# An antibody Fv against limonene-1,2-epoxide hydrolase

## The starting design and how it sits

The starting design is an antibody Fv that lies across a helix and the neighbouring loops of its target, limonene-1,2-epoxide hydrolase from Actinomycetes. Nothing here is measured at the bench: both the structures and the effect of each substitution are a model's predictions.

Target sequence: MSNEAVVRAFLKGMEQPLSKVPAHLRASMTDDAVWGNSGFPPCVGIEDIVSKHEMSGEVFGDYVLTAEVFHLAEGPDGVVFTERVDVGRTQAGEEILTVQVVGVFEVRDGKIARWTDYFDPRGLLAGLSELPDVEAYFTGKK

Starting design: VH: QVQLQESGPGLVKPSETLSLTCTVSGFSSDFFVIHWVRQAPGKGLEWLGVILFGGFAVYNTPFTSRLTISVDTSKNQFSLKLSSVTAADTAVYYCARGYNGAFDHWGQGTLVTVSS VL: EIVLTQSPDFQSVTPKEKVTITCRASQSVWDSLHWYQQKPDQSPKLLIKHADELVSGIPSRFSGSGSGTDFTLTINSLEAEDAATYYCQQSATLPATFGQGTKLEIK

Structure prediction before any mutation:
Amino acid sequence: MSNEAVVRAFLKGMEQPLSKVPAHLRASMTDDAVWGNSGFPPCVGIEDIVSKHEMSGEVFGDYVLTAEVFHLAEGPDGVVFTERVDVGRTQAGEEILTVQVVGVFEVRDGKIARWTDYFDPRGLLAGLSELPDVEAYFTGKK
Amino acid sequence: QVQLQESGPGLVKPSETLSLTCTVSGFSSDFFVIHWVRQAPGKGLEWLGVILFGGFAVYNTPFTSRLTISVDTSKNQFSLKLSSVTAADTAVYYCARGYNGAFDHWGQGTLVTVSS
Amino acid sequence: EIVLTQSPDFQSVTPKEKVTITCRASQSVWDSLHWYQQKPDQSPKLLIKHADELVSGIPSRFSGSGSGTDFTLTINSLEAEDAATYYCQQSATLPATFGQGTKLEIK
């Protein structure tokens, strides 16, 4: 399976309620994986990545993120780049966030070893029902 | 392994501030959440809010003007303060760990009575 | 806010019988619905998560089913220790909400 195919399958598997995403992360990412968001301190290791995703559902509800991928390209070193729009919707279909994302993925042995999304945090806040402290959310700190 | 314990005064006078502490242990990650839930005597369960270990909190709408949930990470202590209490705030107060939307570990609860 | 309505409010049951408790949500919660048991003067205890996932350590006579708006907790062979109040709770949308409770008593 090409690195592009691995990343497409990974993003597709993310399209389920947040409470179901941890199982997909464990199946699809390396144990030492790194998850980054817009220059905030990265989340390192599958256990912390899963805990961070579980935390999101607790504070924002059990919504589904869907990714519309406009462009996907694999560079010479096998790194995969995506340009996409991620839209969060509740079970009732209510859109609660929309964010434009450039994502960078590294693949190792058919699994995601690095996943870094770059986005404008202010756009994220416009779609949420709360006005969270963005730094506190992504760091887990006030 | 995971343990939660509520503490605070059992009696609070009307119009004063109810103040509780939840002490936690046994967590293997800094990425966890603590919920506060209360139960008036003989009544059902009412969700008050949730806080991340880092201090980001979300409150149930009726309580947004009176409720503060906070954390002291150096002590692994979560605090609840509810101002301007009335007899309607008499309840057993629980802290609980959230896990994929469910509350899989609960403290033993502490009864707070609001009375003159 | 999502309202959860349990049925029945109260049921008197005979040991070894099958007991069914329902929870109806005012809007879809997918399978983000959980069941708790609470005995007098105790904290709630998680039984079933995500509609049908039995929590480790909970007896297999407990099971859950449903999705969307209609959910069921089943006790296939009631034991005397199962006398308690049972609550459903949804996590699909904040605020988290609970059903009003179903009290089971032994005949």

Binder residues carry the prefix H: for the heavy chain or L: for the light chain, and target residues have no prefix. Numbering runs sequentially along each chain.

The heavy chain covers the helical stretch from target Asp48 to Phe60. At its centre, Glu58 takes hydrogen bonds from H:His35 and from the CDR-H3 backbone at H:Tyr99, H:Asn100 and H:Gly101. Nonpolar side chains gather on either side: H:Phe31, H:Val33 and H:Leu52 against Met55, and H:Val50, H:Leu52, H:Phe56 and L:Leu94 around Val59.

The light chain holds the loop that follows, with the backbone of L:Ser91 and L:Ala92 hydrogen bonded to that of Asp62. L:Asp31 and L:Glu53 form salt bridges with Lys20, and L:Trp30 reaches Gln91.

Each round makes one substitution in the baseline, the best design up to that point.

## Round 1: H:glycine 98 to leucine

Changing H:glycine 98 to leucine makes predicted affinity fall sharply. The glycine only grazes Glu58, but it directly precedes the backbone that binds this carboxylate. With leucine, the model finds no reliable placement for the Fv. A side chain here probably crowds or reshapes the loop, and glycine stays.

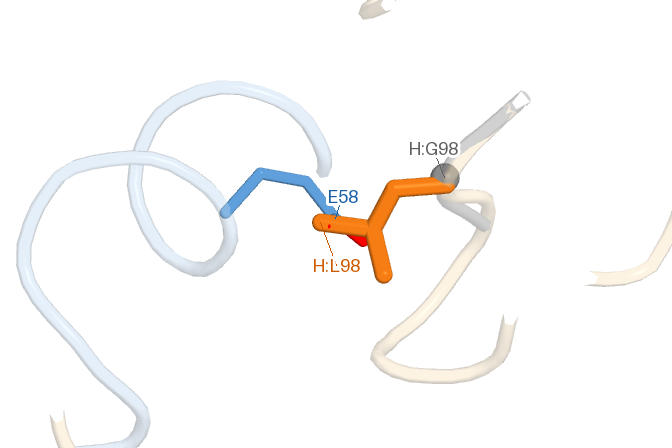
H:glycine 98 to leucine near target Glu58, overlaid on the baseline pose, with the old residue gray, the new one orange and the target blue. In every panel, a dashed line is a polar contact in that particular model; the description keeps to bonds found in a majority of the models.

## Round 2: L:leucine 94 to glutamate

With L:leucine 94 changed to glutamate, the Fv is predicted to bind far worse. Leucine rests against Val59, whereas the variant has no dependable pose. The likely cost is a charge set against a nonpolar side chain, close to the already negative Glu58. The baseline keeps leucine.

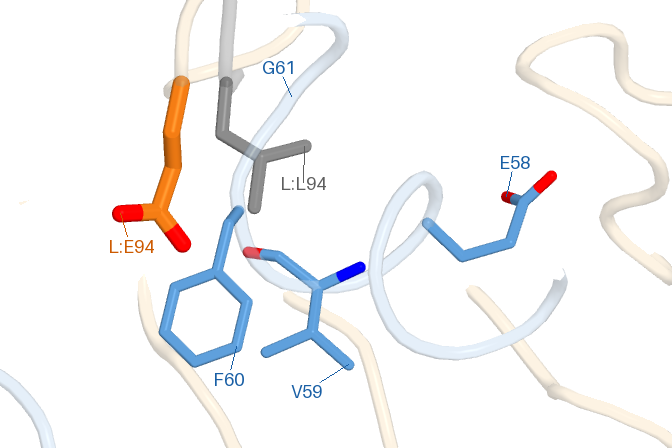
L:leucine 94 to glutamate, with target Glu58, Val59, Phe60 and Gly61.

## Round 3: H:leucine 52 to tryptophan

The substitution of H:leucine 52 to tryptophan leaves the design much less likely to bind, by the model. Leucine fits among Met55, Val59 and Tyr137. The variant cannot be placed with confidence, which suggests that a rigid indole is too large for this space. Leucine remains.

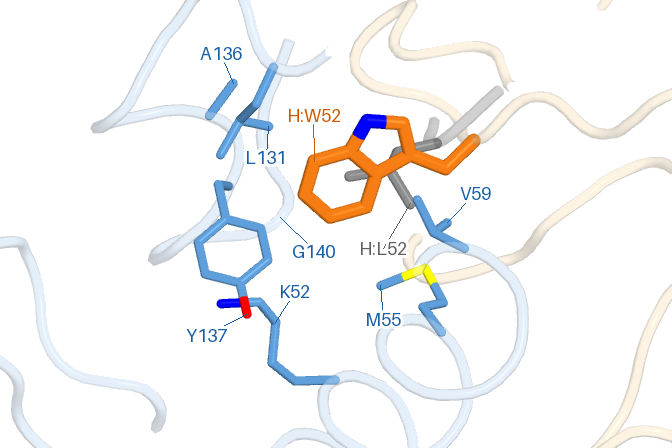
H:leucine 52 to tryptophan among target residues including Met55, Val59 and Tyr137.

## Round 4: H:valine 33 to leucine

Predicted affinity decreases steeply on changing H:valine 33 to leucine. Valine lies against Met55 and Glu58, and the leucine variant's contacts are unresolved. Both residues are nonpolar, so shape is the probable cause: an extra carbon and different branching may hold the helix away. Valine is retained.

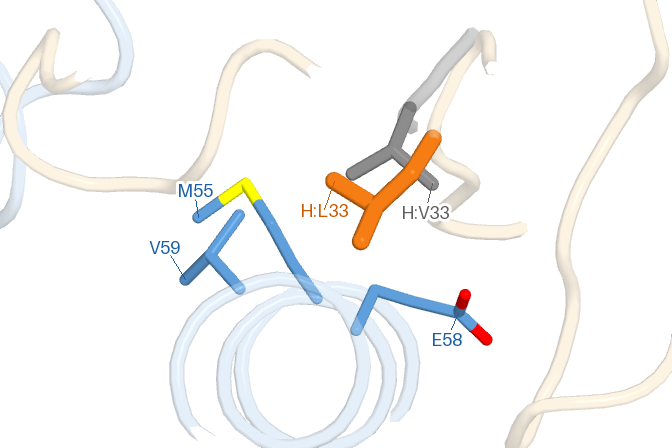
H:valine 33 to leucine, overlaid on the baseline pose, with target Met55, Glu58 and Val59.

## Round 5: H:asparagine 100 to serine

Changing H:asparagine 100 to serine leaves predicted affinity about the same. Serine gives up asparagine's packing against Glu54, but still hydrogen bonds to it and keeps the backbone bond to Glu58. The polar contacts appear to matter more than the size of the side chain. With no gain, the baseline keeps asparagine.

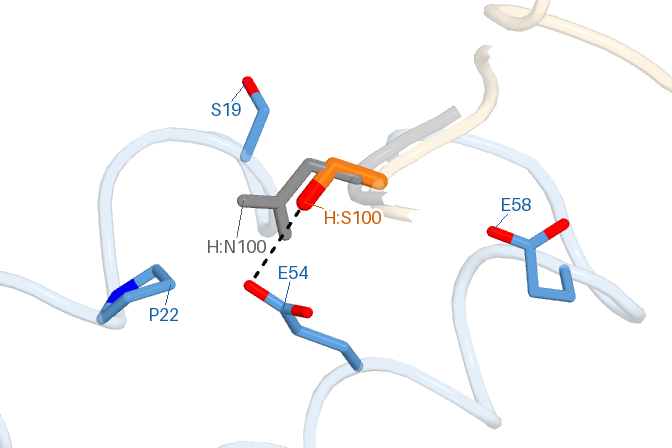
H:asparagine 100 to serine, with target Ser19, Pro22, Glu54 and Glu58.

## Round 6: H:serine 29 to leucine

Predicted affinity is far lower after the change of H:serine 29 to leucine. Serine hydrogen bonds to Asp48, which a leucine side chain cannot do, and no trustworthy complex emerges for the variant. A larger, nonpolar group seems ill suited to this polar edge. Serine stays.

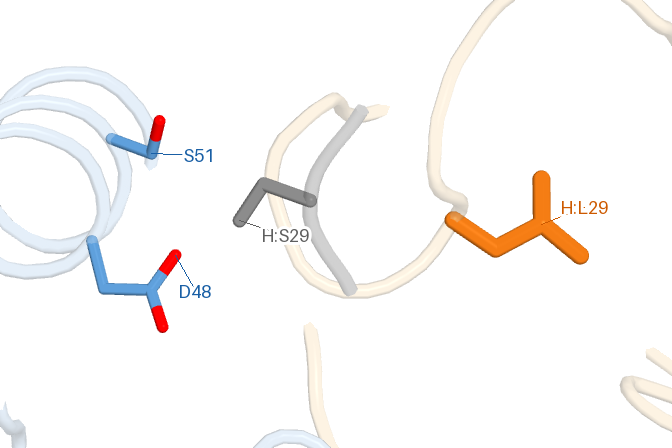
H:serine 29 to leucine, overlaid on the baseline pose, with target Asp48 and Ser51.

## Round 7: H:phenylalanine 56 to tyrosine

Taking H:phenylalanine 56 to tyrosine gives a design predicted to bind much worse. The phenyl ring leans on Val59, and with tyrosine the binding arrangement becomes uncertain. The added hydroxyl may lack room or a hydrogen bonding partner in these nonpolar surroundings. The baseline is unchanged.

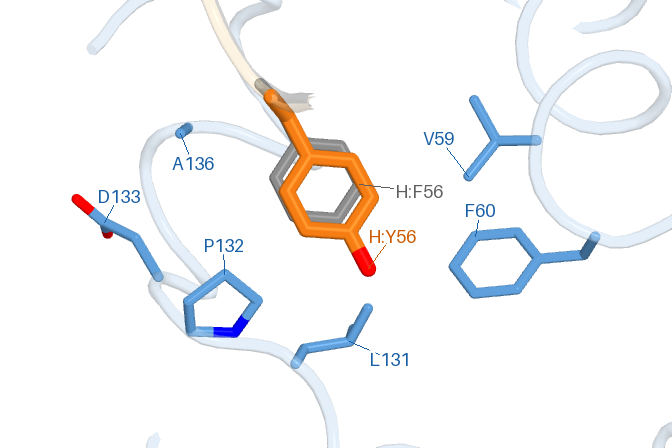
H:phenylalanine 56 to tyrosine, with target residues including Val59, Phe60, Leu131 and Pro132.

## Round 8: L:tryptophan 30 to glycine

Changing L:tryptophan 30 to glycine makes predicted affinity rise. Tryptophan lies against Pro17, Val64 and Gln91 and hydrogen bonds to Gln91, while glycine hardly reaches that residue. The bond from H:Ser29 to Asp48 also disappears.

These lost contacts do not explain the gain. Possibly the bulky ring hinders the seating of the rest of the Fv, or glycine lets CDR-L1 relax. This variant becomes the baseline.

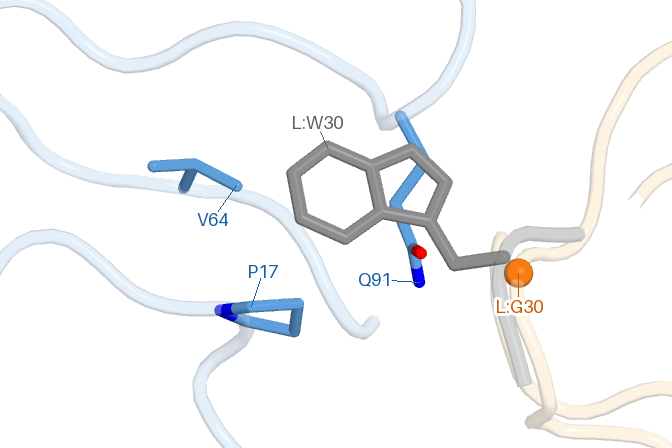
L:tryptophan 30 to glycine, with target Pro17, Val64 and Gln91.

## Round 9: H:phenylalanine 56 to isoleucine

Predicted affinity falls a long way with the substitution of H:phenylalanine 56 to isoleucine. In the current baseline the ring meets Pro132 and Tyr137 as well as Val59; the variant has no convincing pose. Taken with the tyrosine result, this suggests a site that needs a flat, wholly nonpolar ring. Phenylalanine is kept.

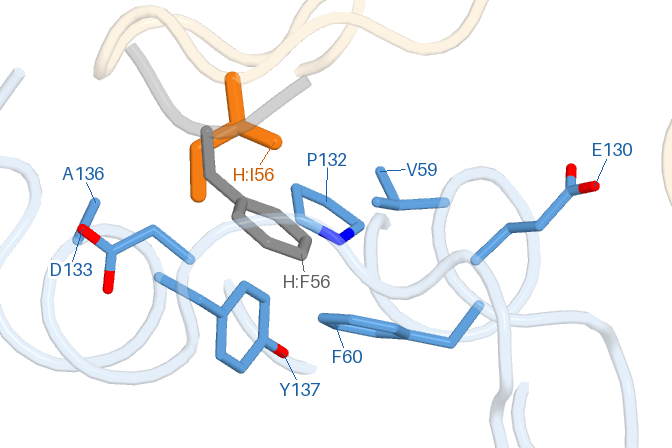
H:phenylalanine 56 to isoleucine, with target residues including Val59, Pro132 and Tyr137.

## Round 10: H:glycine 54 to proline

With H:glycine 54 changed to proline, predicted affinity is lower. Both residues only skim the target's C-terminal segment, but the pose shifts with proline. H:Ser29 gains hydrogen bonds to Asp48 and Ser51, and H:Ser70 meets Lys142. In exchange, packing is lost between H:Leu52 and Tyr137, H:Phe56 and Val59, and H:Asn100 and Glu54.

Proline's restricted backbone probably alters the CDR-H2 turn, trading central packing for less useful contacts at the rim. Glycine remains.

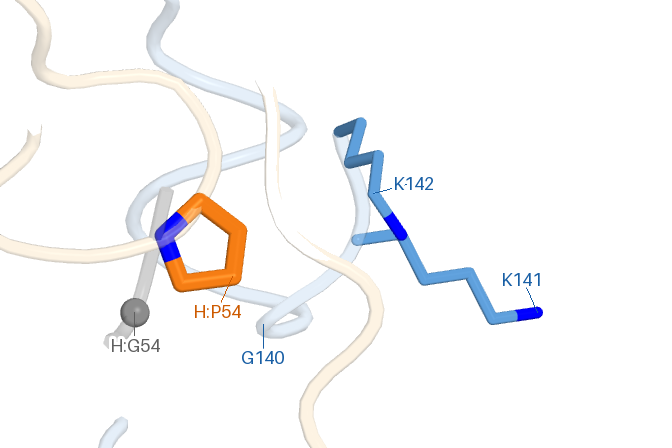
H:glycine 54 to proline, with the baseline binder overlaid on the new pose beside target Gly140, Lys141 and Lys142.

## Round 11: H:glycine 98 to arginine

By the model, changing H:glycine 98 to arginine makes the Fv far less likely to bind. Glycine's faint contact with Glu58 gives way to a complex too uncertain to interpret, even though arginine's charge complements glutamate. Since leucine fares similarly, the constraint is probably space or backbone shape. The baseline stands.

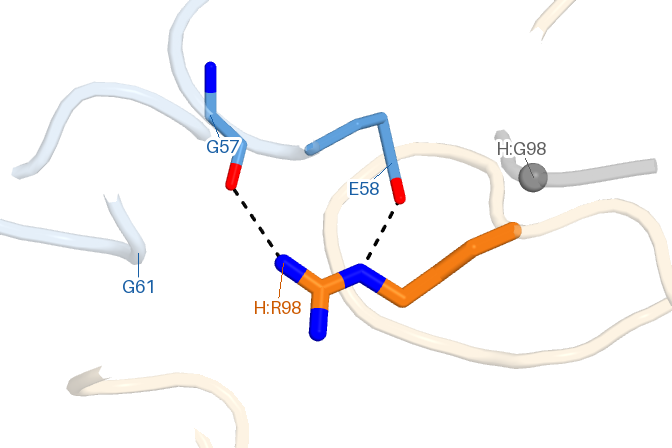
H:glycine 98 to arginine, with target Gly57, Glu58 and Gly61.

## Round 12: H:serine 29 to aspartate

The change of H:serine 29 to aspartate greatly decreases predicted affinity. In this baseline serine lightly brushes Asp48 and Ser51, and aspartate brushes only Ser51. H:Phe31 also loses its packing with Cys43, and H:Phe56 with Pro132.

Repulsion from Asp48 may contribute, but uncharged leucine also does badly, so the broader inference is that the position suits a small, neutral, polar residue. Serine is retained.

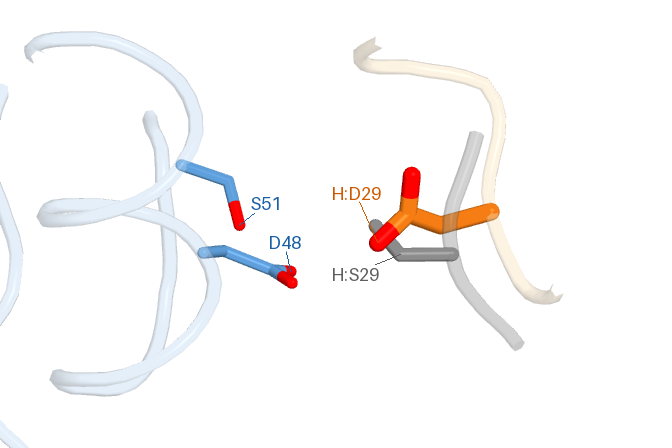
H:serine 29 to aspartate, with target Asp48 and Ser51.

## Round 13: L:serine 28 to asparagine

With L:serine 28 changed to asparagine, the Fv is predicted to bind better. Serine scarcely reaches target Gln91 and Ala92. Asparagine settles against both and hydrogen bonds to the Gln91 backbone, although H:Asn100 loses its packing with Glu54. The longer amide side chain seems to bridge a gap that serine leaves open, and it joins the baseline.

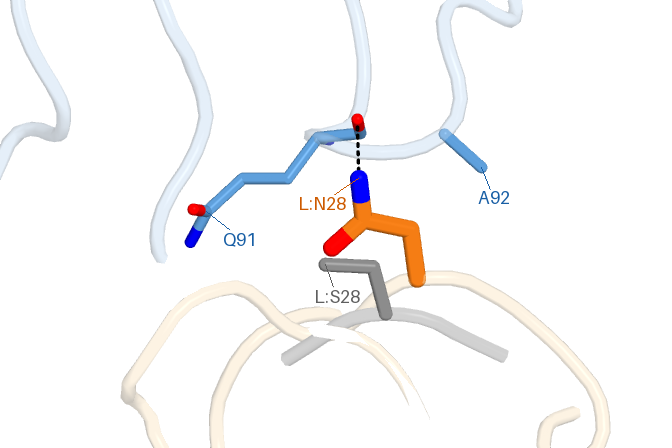
L:serine 28 to asparagine, with target Gln91 and Ala92.

## Round 14: L:asparagine 28 to histidine

Predicted affinity holds roughly level on changing L:asparagine 28 to histidine. Histidine keeps the contact with target Ala92 but loses the packing and hydrogen bond with Gln91. Elsewhere, H:Tyr99 and H:Asn100 gain packing against Glu54, and L:Asp31 no longer sits close to the like charge of Asp62. These effects may cancel. Asparagine stays.

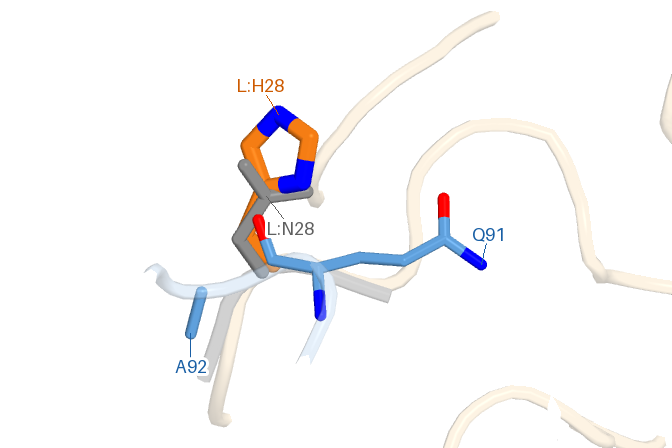
L:asparagine 28 to histidine, with target Gln91 and Ala92.

## Round 15: H:phenylalanine 32 to leucine

Predicted affinity increases with the substitution of H:phenylalanine 32 to leucine. Phenylalanine has only a glancing contact with Met55 and leucine has no consistent target contact, so direct interactions do not account for the result. The smaller residue may help its neighbours H:Phe31 and H:Val33 sit against the helix. Leucine is carried forward.

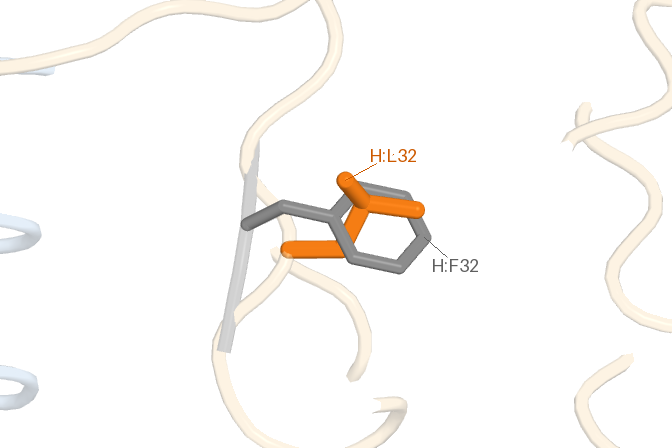
H:phenylalanine 32 to leucine, with no target residue near enough to draw.

## Round 16: H:valine 58 to leucine

Changing H:valine 58 to leucine leaves predicted affinity much lower. Both side chains rest against target Val59, and the contacts offer no explanation. One possibility is that the longer leucine strains the closely fitted cluster around that residue. The baseline keeps valine.

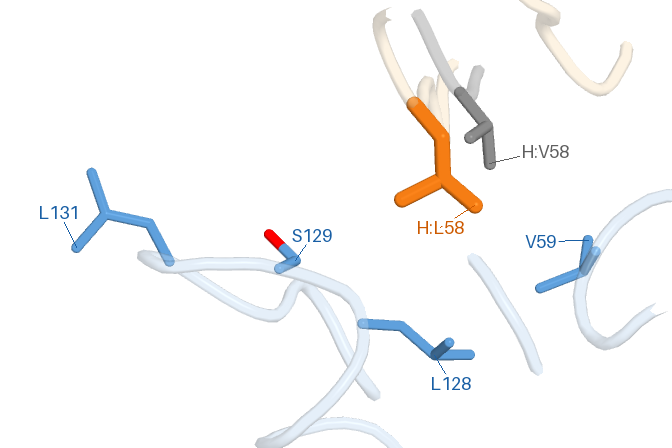
H:valine 58 to leucine, with target Val59, Leu128, Ser129 and Leu131.

## Round 17: H:glycine 55 to tryptophan

After the change of H:glycine 55 to tryptophan, the design is predicted to bind far worse. Glycine makes no lasting contact with the target, yet the variant cannot be positioned reliably. The CDR-H2 turn may need glycine's backbone freedom, or the indole may collide with the target's C-terminal region. Glycine stays.

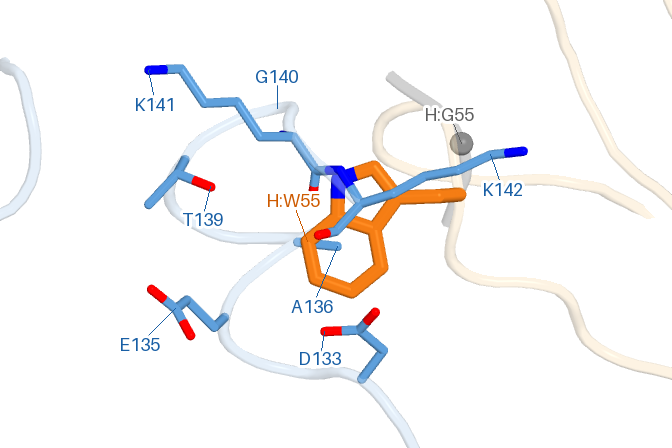
H:glycine 55 to tryptophan, overlaid on the baseline pose, with target residues including Asp133, Ala136, Gly140 and Lys142.

## The final design

The best design of the series carries L:tryptophan 30 to glycine, L:serine 28 to asparagine and H:phenylalanine 32 to leucine. Its predicted affinity is far higher than that of the start, and its interface is modelled with confidence.

Final design: VH: QVQLQESGPGLVKPSETLSLTCTVSGFSSDFLVIHWVRQAPGKGLEWLGVILFGGFAVYNTPFTSRLTISVDTSKNQFSLKLSSVTAADTAVYYCARGYNGAFDHWGQGTLVTVSS VL: EIVLTQSPDFQSVTPKEKVTITCRASQNVGDSLHWYQQKPDQSPKLLIKHADELVSGIPSRFSGSGSGTDFTLTINSLEAEDAATYYCQQSATLPATFGQGTKLEIK

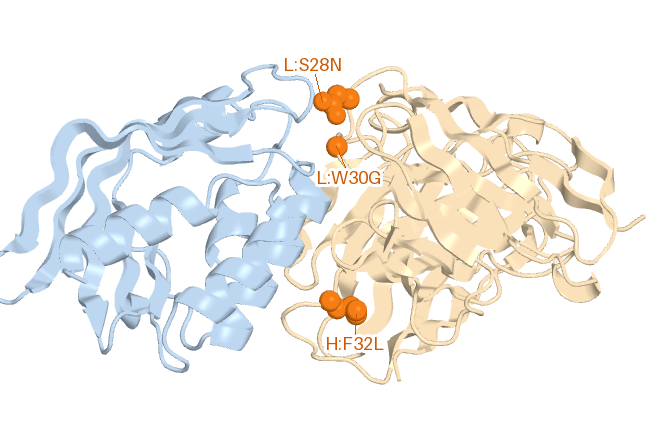
The final complex, with the target pale blue, the binder pale orange and the side chains that differ from the start as orange spheres.

## What this target wants from a binder

The predictions favor a polar cradle for target Glu58, made from H:His35 and the backbone of H:Tyr99 to H:Gly101, with glycine just before it at H:98. Either asparagine or serine serves at H:100, beside Glu54.

Around Met55 and Val59 they favor closely sized nonpolar residues: valine at H:33 and H:58, leucine at H:52 and L:94, and phenylalanine at H:56. H:Phe31 completes this surface, though it is not varied. Extra bulk, a different shape, a hydroxyl or a charge lowers predicted affinity sharply where tried in this cluster.

In the light chain, the modelled salt bridges to Lys20 and backbone bonds to Asp62 appear in both the starting and final designs. Near Gln91, the predictions favor a polar residue with some reach at L:28, asparagine or histidine, and glycine over tryptophan at L:30.

Positions with little direct contact matter as well. The model prefers leucine to phenylalanine at H:32, serine to a greasy or acidic residue at H:29, and glycines at H:54 and H:55, where rigid or bulky replacements are best avoided.